Mutational analysis of a nanobody modelled against BTG

The target is BTG from Parelaphostrongylus tenuis, in a sequence that may represent one domain of the protein: MYTELKELVNFLALYLLGIVPRRPASLFICQLANHLVHRFRGCQWDINNPKKDEQRRIVRLKVSGFTDQLITLAATEIGLSAEEILECLPDNIFLYINPGEVYYRAGEGSPPVPIWTGKAGVDPDLT

The starting binder is a nanobody (VHH) of 125 residues: EVQLVESGGGLVQPGGSLRLSCAASGVDSDNSLTGWFRQAPGKGREFVATHIYRKYRVRTNYADSVKGRFTISRDNAGNSVYLQMNSLRAEDTAVYYCLFANLYLSPSHPRGFYWGQGTQVTVSS

Computed backbone of the complex, before any changes:
Amino acid sequence: MYTELKELVNFLALYLLGIVPRRPASLFICQLANHLVHRFRGCQWDINNPKKDEQRRIVRLKVSGFTDQLITLAATEIGLSAEEILECLPDNIFLYINPGEVYYRAGEGSPPVPIWTGKAGVDPDLT
Amino acid sequence: EVQLVESGGGLVQPGGSLRLSCAASGVDSDNSLTGWFRQAPGKGREFVATHIYRKYRVRTNYADSVKGRFTISRDNAGNSVYLQMNSLRAEDTAVYYCLFANLYLSPSHPRGFYWGQGTQVTVSS
């Protein structure tokens, strides 16, 4: 779980280059990852069936004007402008986080675009 | 299909000026983040300047070390990005990289992030 979430937030951090100073950007991605870990602990994290509970883990970014509230919450908690962060982030993507894979779709029904594939991180509740 | 080609680097004396160009092809110029980064020998890539364009809204940001000396701009068509570098110093010596990111992703533009190959800038007496 932690490995997959690290790869997700590092993907978002690429878009923050040059708008957010390195130190506040690092605090933002850590805060966002912590919120997502907390949300995903209620999901079935099955290394042998990675797609299980996938629908409960989808993070929406500016899809029909909707952005996952954990993104704006993480920004405001560290004193950053959520509007300024959202302006540099990509529009119209669905982010998927499963054991051993992180990917996005650029619009509903689009082909998946890999962010990361690798060894599945363990469920922290089972260790 | 996205290609970024930097040009305009070279050797210049301290206090001199250079203008870097980045020609972009295969890009969506209406919703983009463009920028310049630099890498000195033995160091990581360092932010220099960024330009966000969202349907005619423009935002620019500069590293503190280049504020007031460097200016980022783009042409009206959005196919070229420029870095005007004035009052150059020895510490500005680096390979300069152009960055492009699509900010609206779609099936026709599913990839969001691209780097150029780099152009050398050397500031020396």

Residues are numbered sequentially along each chain, not by an antibody scheme. The site comprises target helix residues from F11 to I19 and from E84 to C88, loop residues such as L89 and P90, and strand residues including D91, I93, Y104 and A106. All mutations are in the binder. Structures and effects alike are computed rather than measured, each effect coming from a comparison of predicted interfaces.

1. The first trial is Y104->W, at a CDR3 tyrosine that lies against target D91 and N92. Predicted affinity falls. The tryptophan keeps both contacts, but binder I52 loses touch with target C88. A larger ring seems to add nothing beside these polar residues and may shift the binder.

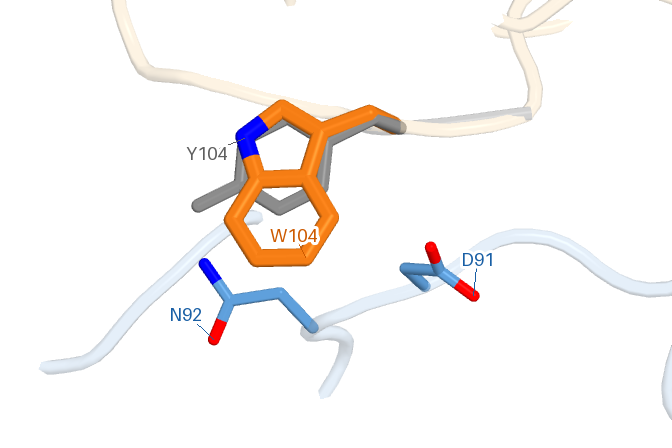
Y104->W beside target D91 and N92, with the old side chain gray, the new one orange and target residues blue. These views use one predicted model apiece and draw its polar contacts as dashes; the text goes by what most predictions agree on, which may be fewer bonds.

2. P110->Y replaces a CDR3 proline whose backbone hydrogen-bonds to target Y104. The calculation disfavors it. The bond survives and the tyrosine reaches target V113, so the contacts do not explain the loss; proline's rigidity may help shape the loop.

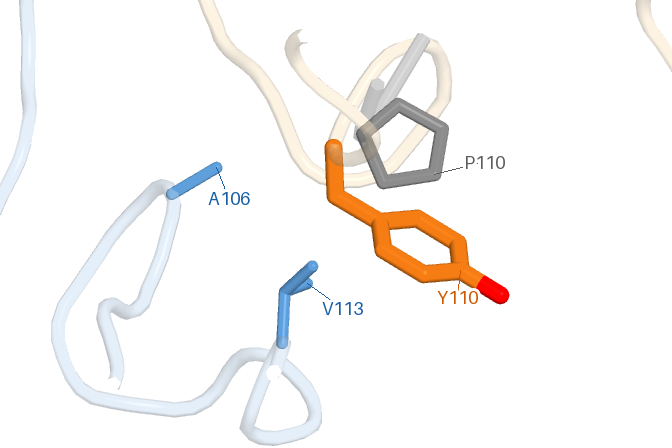
P110->Y near target A106 and V113.

3. A101->P alters a CDR3 alanine resting on target Y15. The result is a large predicted loss, with no reliable binding pose. Proline removes a backbone NH and restricts the chain, which probably distorts the start of the loop.

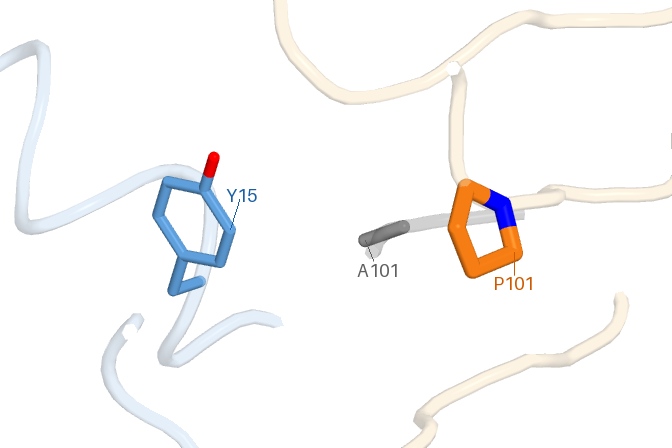
A101->P near target Y15, overlaid on the earlier pose.

4. The next trial is R54->A + S106->N + P107->R. In CDR2, R54 forms a salt bridge with target D91, lies against E87 and hydrogen-bonds to the backbone of E87 and L89, though it sits near the like-charged K62. The two CDR3 residues graze target A106, and P107 also S110. Predicted affinity falls sharply, and the model cannot place the binder with confidence. Losing the arginine's polar network is a plausible cause, but no mutation is tested alone.

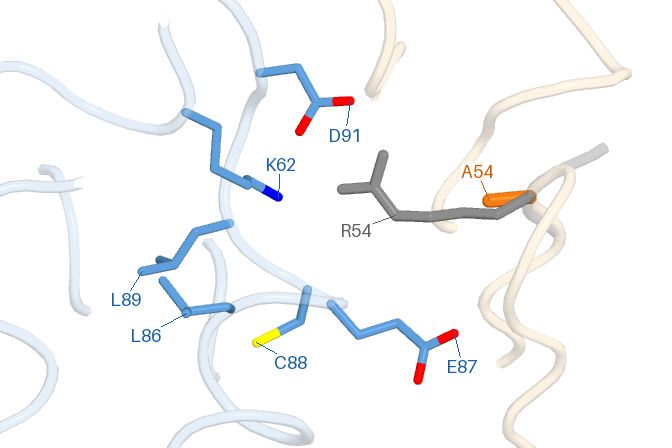
R54->A with target K62, E87, L89 and D91, overlaid on the earlier pose.

5. R59->H + P107->N changes a CDR2 arginine paired with target E84, together with the peripheral CDR3 proline. The combination is predicted to be harmful, and its pose is uncertain. Histidine, shorter and mostly neutral, is unlikely to sustain the salt bridge, although losing the proline may also matter.

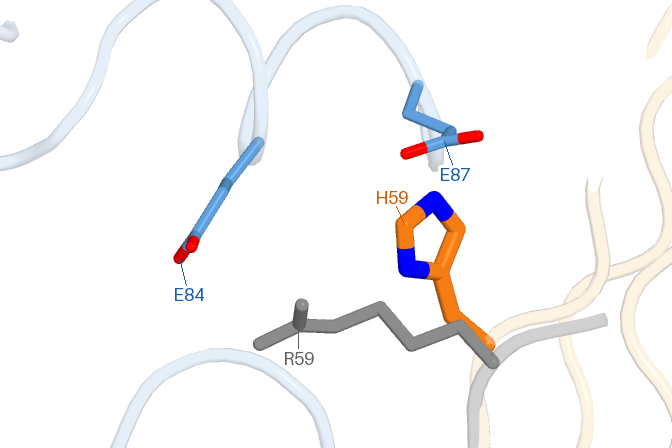
R59->H near target E84 and E87, overlaid on the earlier pose.

6. L105->R changes a CDR3 leucine that nestles among target P90, I93, Y104 and A106, with its backbone bonded to N92. It is strongly disfavored by the calculation, and no dependable complex emerges. This largely nonpolar patch probably cannot accommodate a long, charged side chain.

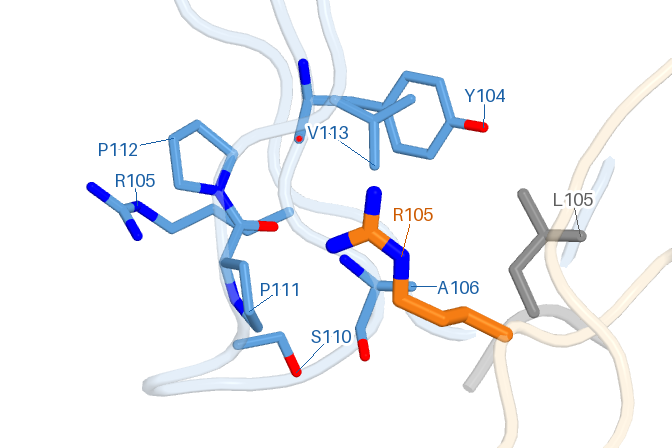
L105->R near target Y104, A106 and V113, overlaid on the earlier pose.

7. In L33->I + I52->V, the CDR1 leucine only brushes target Y15 and C88, while the CDR2 isoleucine contacts I19 and C88. Predicted affinity rises, making this the best design so far. Both new residues lie against target I19, and V52 gives up C88. The pair may fit around I19 more comfortably, but their contributions cannot be separated.

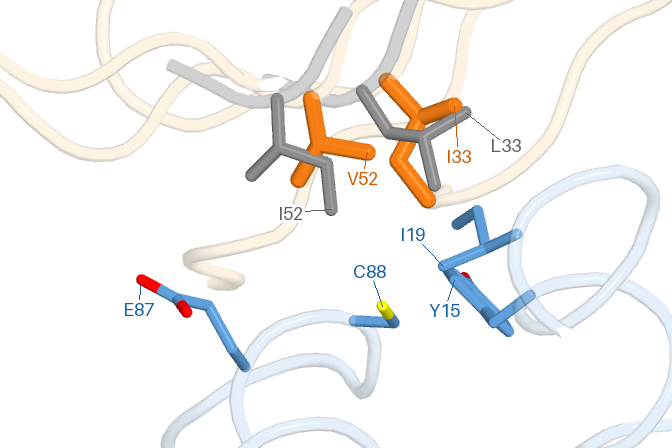
L33->I + I52->V among target Y15, I19, E87 and C88.

8. A101->M, made on this new design, lengthens the CDR3 side chain that rests on target Y15. A large predicted loss follows, without a trustworthy pose. Methionine may be too bulky for the space available with these neighboring residues.

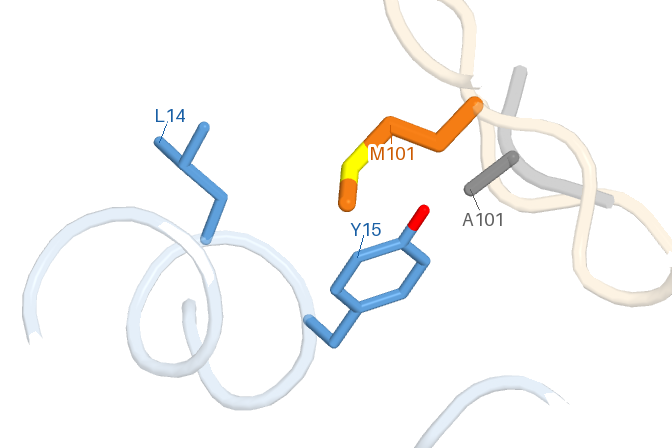
A101->M beside target L14 and Y15.

9. N102->K + L103->H + G112->R alters three CDR3 positions. N102 and G112 skim target Y15, whereas L103 contacts Y15, C88 and L89 and shares a backbone hydrogen bond with D91. The set is predicted to be very harmful, leaving the binder's placement unresolved. Crowding polar and charged groups around target Y15 probably spoils nonpolar packing, though no single mutation can be blamed.

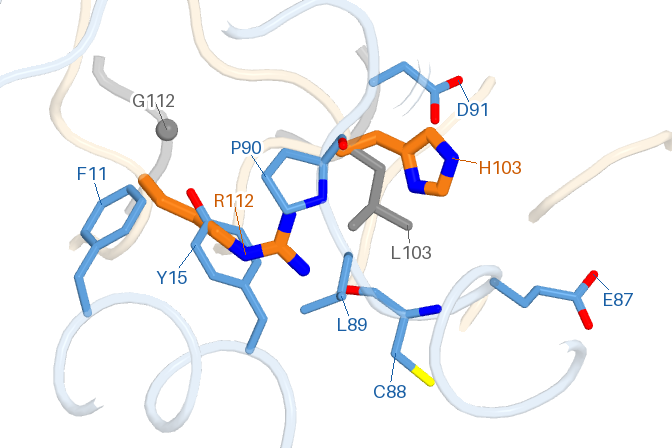
L103->H + G112->R near target F11, Y15, C88 and L89, overlaid on the earlier pose.

10. L105->P replaces the CDR3 leucine, which now contacts target P90, I93 and Y104. Predicted affinity drops steeply, and no convincing pose is found. Proline is nonpolar, but it probably reaches too little of the patch and constrains the backbone.

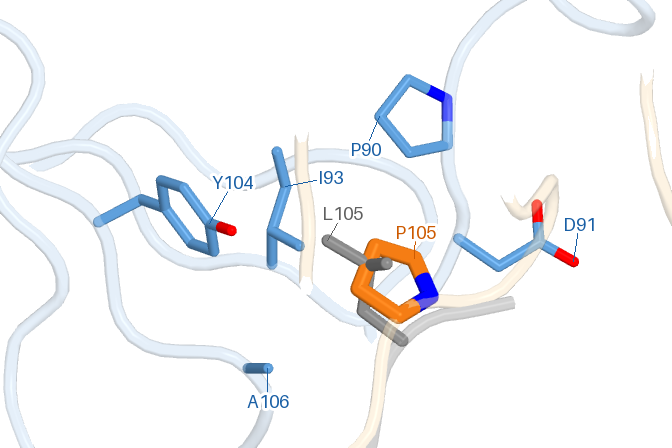
L105->P near target P90, I93 and Y104, overlaid on the earlier pose.

11. L105->P + S106->T combines that substitution with one at the adjacent serine, which lightly touches target A106. The calculation strongly disfavors the pair, again without a reliable pose. Threonine does not compensate for the proline, which alone suffices for a large loss.

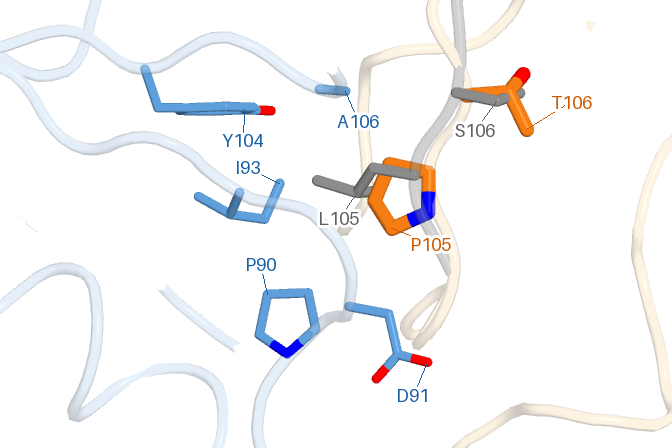
L105->P + S106->T near target P90, I93, Y104 and A106.

12. V52->L + A101->M + G112->A changes the CDR2 valine on target I19, the CDR3 alanine on Y15 and the CDR3 glycine at the edge of Y15. The outcome is a predicted gain, and all three are carried forward. L52 spans target I19 and C88, and M101 covers L14 and Y15. A112 meets target F11 and Y104, its backbone hydrogen-bonding to the latter. Elsewhere, binder L99 reaches target L14, binder F113 reaches F11, and the backbone of binder N102 bonds to Y15. Since methionine alone was strongly disfavored in trial 8, one or both companion mutations probably let the loops settle in a way that accommodates it.

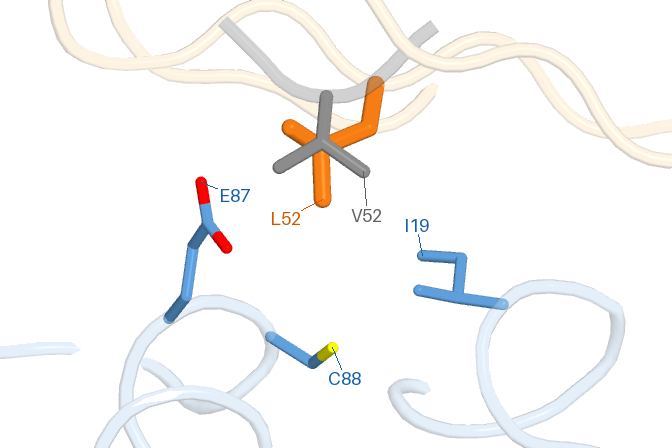
V52->L beside target I19, E87 and C88.

13. N102->D places a negative charge at the CDR3 residue whose backbone now bonds to target Y15. This is predicted to be harmful. The aspartate loses that bond and only grazes target Y15 and P90, while the salt bridge between binder R59 and target E84 disappears. An acid may be poorly suited to a site that already carries several carboxylates.

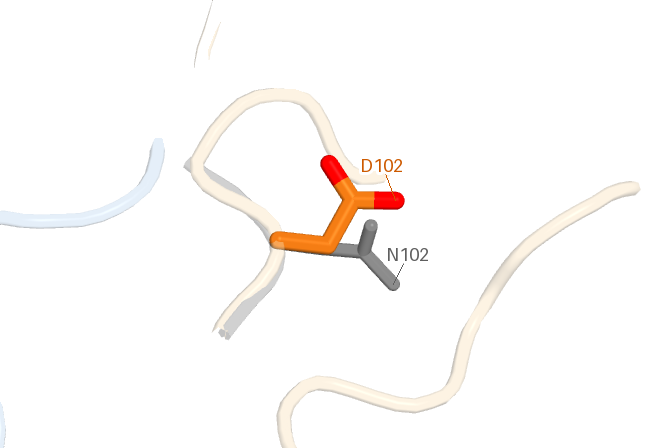
Close-up of N102->D in the binder.

14. Y104->R revisits the CDR3 tyrosine lying against target D91 and N92. The calculation favors it, and it joins the best design so far. The arginine makes no persistent target contact; binder L103 gains a contact with target L89, and binder L105 loses its backbone bond to N92. These changes do not clearly explain the gain. Unlike tyrosine or tryptophan, a flexible cation may ease loop packing or be attracted at a distance to target D91.

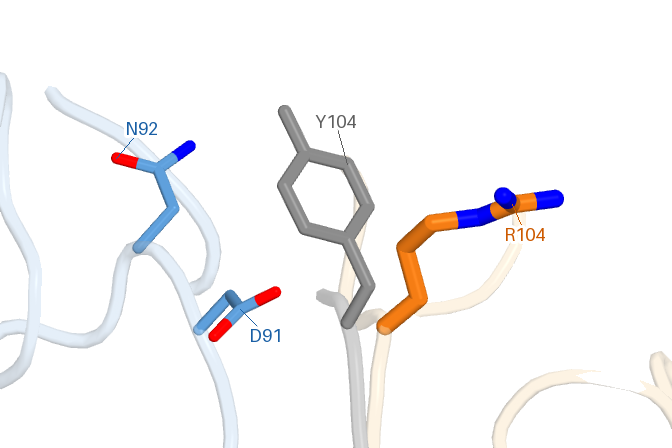
Y104->R near target D91 and N92.

15. I33->L + L99->I + S106->K changes the CDR1 isoleucine, now against target Y15, G18 and C88, the CDR3 leucine on L14 and the serine that brushes A106. There is a large predicted loss, and the pose becomes unreliable. Altered branching may disturb packing on the target helix, or the lysine may be unwelcome; the trial cannot distinguish these.

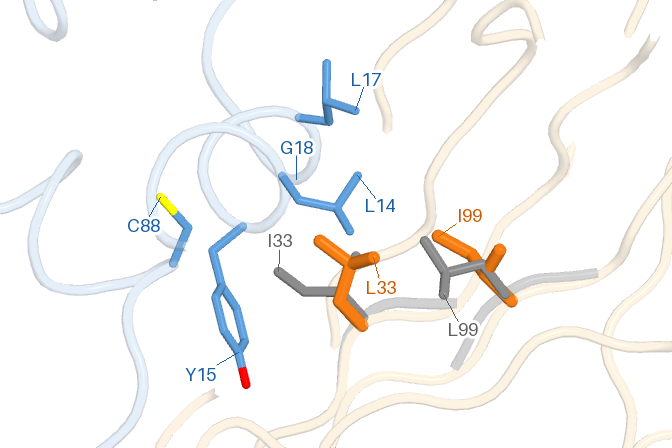
I33->L + L99->I near target L14, Y15, G18 and C88, overlaid on the earlier pose.

The best design overall is that of trial 14, with this sequence: EVQLVESGGGLVQPGGSLRLSCAASGVDSDNSITGWFRQAPGKGREFVATHLYRKYRVRTNYADSVKGRFTISRDNAGNSVYLQMNSLRAEDTAVYYCLFMNLRLSPSHPRAFYWGQGTQVTVSS

It differs from the start by L33->I + I52->L + A101->M + Y104->R + G112->A. The calculation strongly favors it over the starting design and models its interface with confidence.

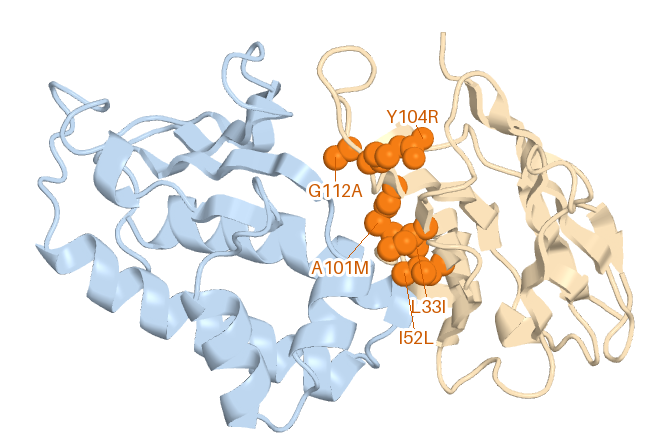
The final complex, with the target pale blue, the binder pale orange and the changed side chains as orange spheres.

The predictions favor a binder that covers target F11, L14, Y15, L17, I19 and C88 with closely fitted nonpolar side chains. Binder I33, L52, L99, M101, L103, A112 and F113 do this alongside framework F37 and F47, with methionine at 101 favored only in combination with L52 and A112. Binder L105 serves the second patch, at target P90, I93, Y104 and A106. At the acidic rim, the modelled interface relies on arginines: binder R54 pairs with target D91, R57 with E87, and R59 with E84 and E87. Backbone hydrogen bonds from binder 102, 103, 110 and 112 secure CDR3, and position 104 does better with arginine than with an aromatic ring. The predictions argue against proline at 101 or 105, arginine at 105, aspartate at 102, tyrosine at 110 and tryptophan at 104. Less directly, they also discourage removing R54 or R59, or clustering charges around target Y15.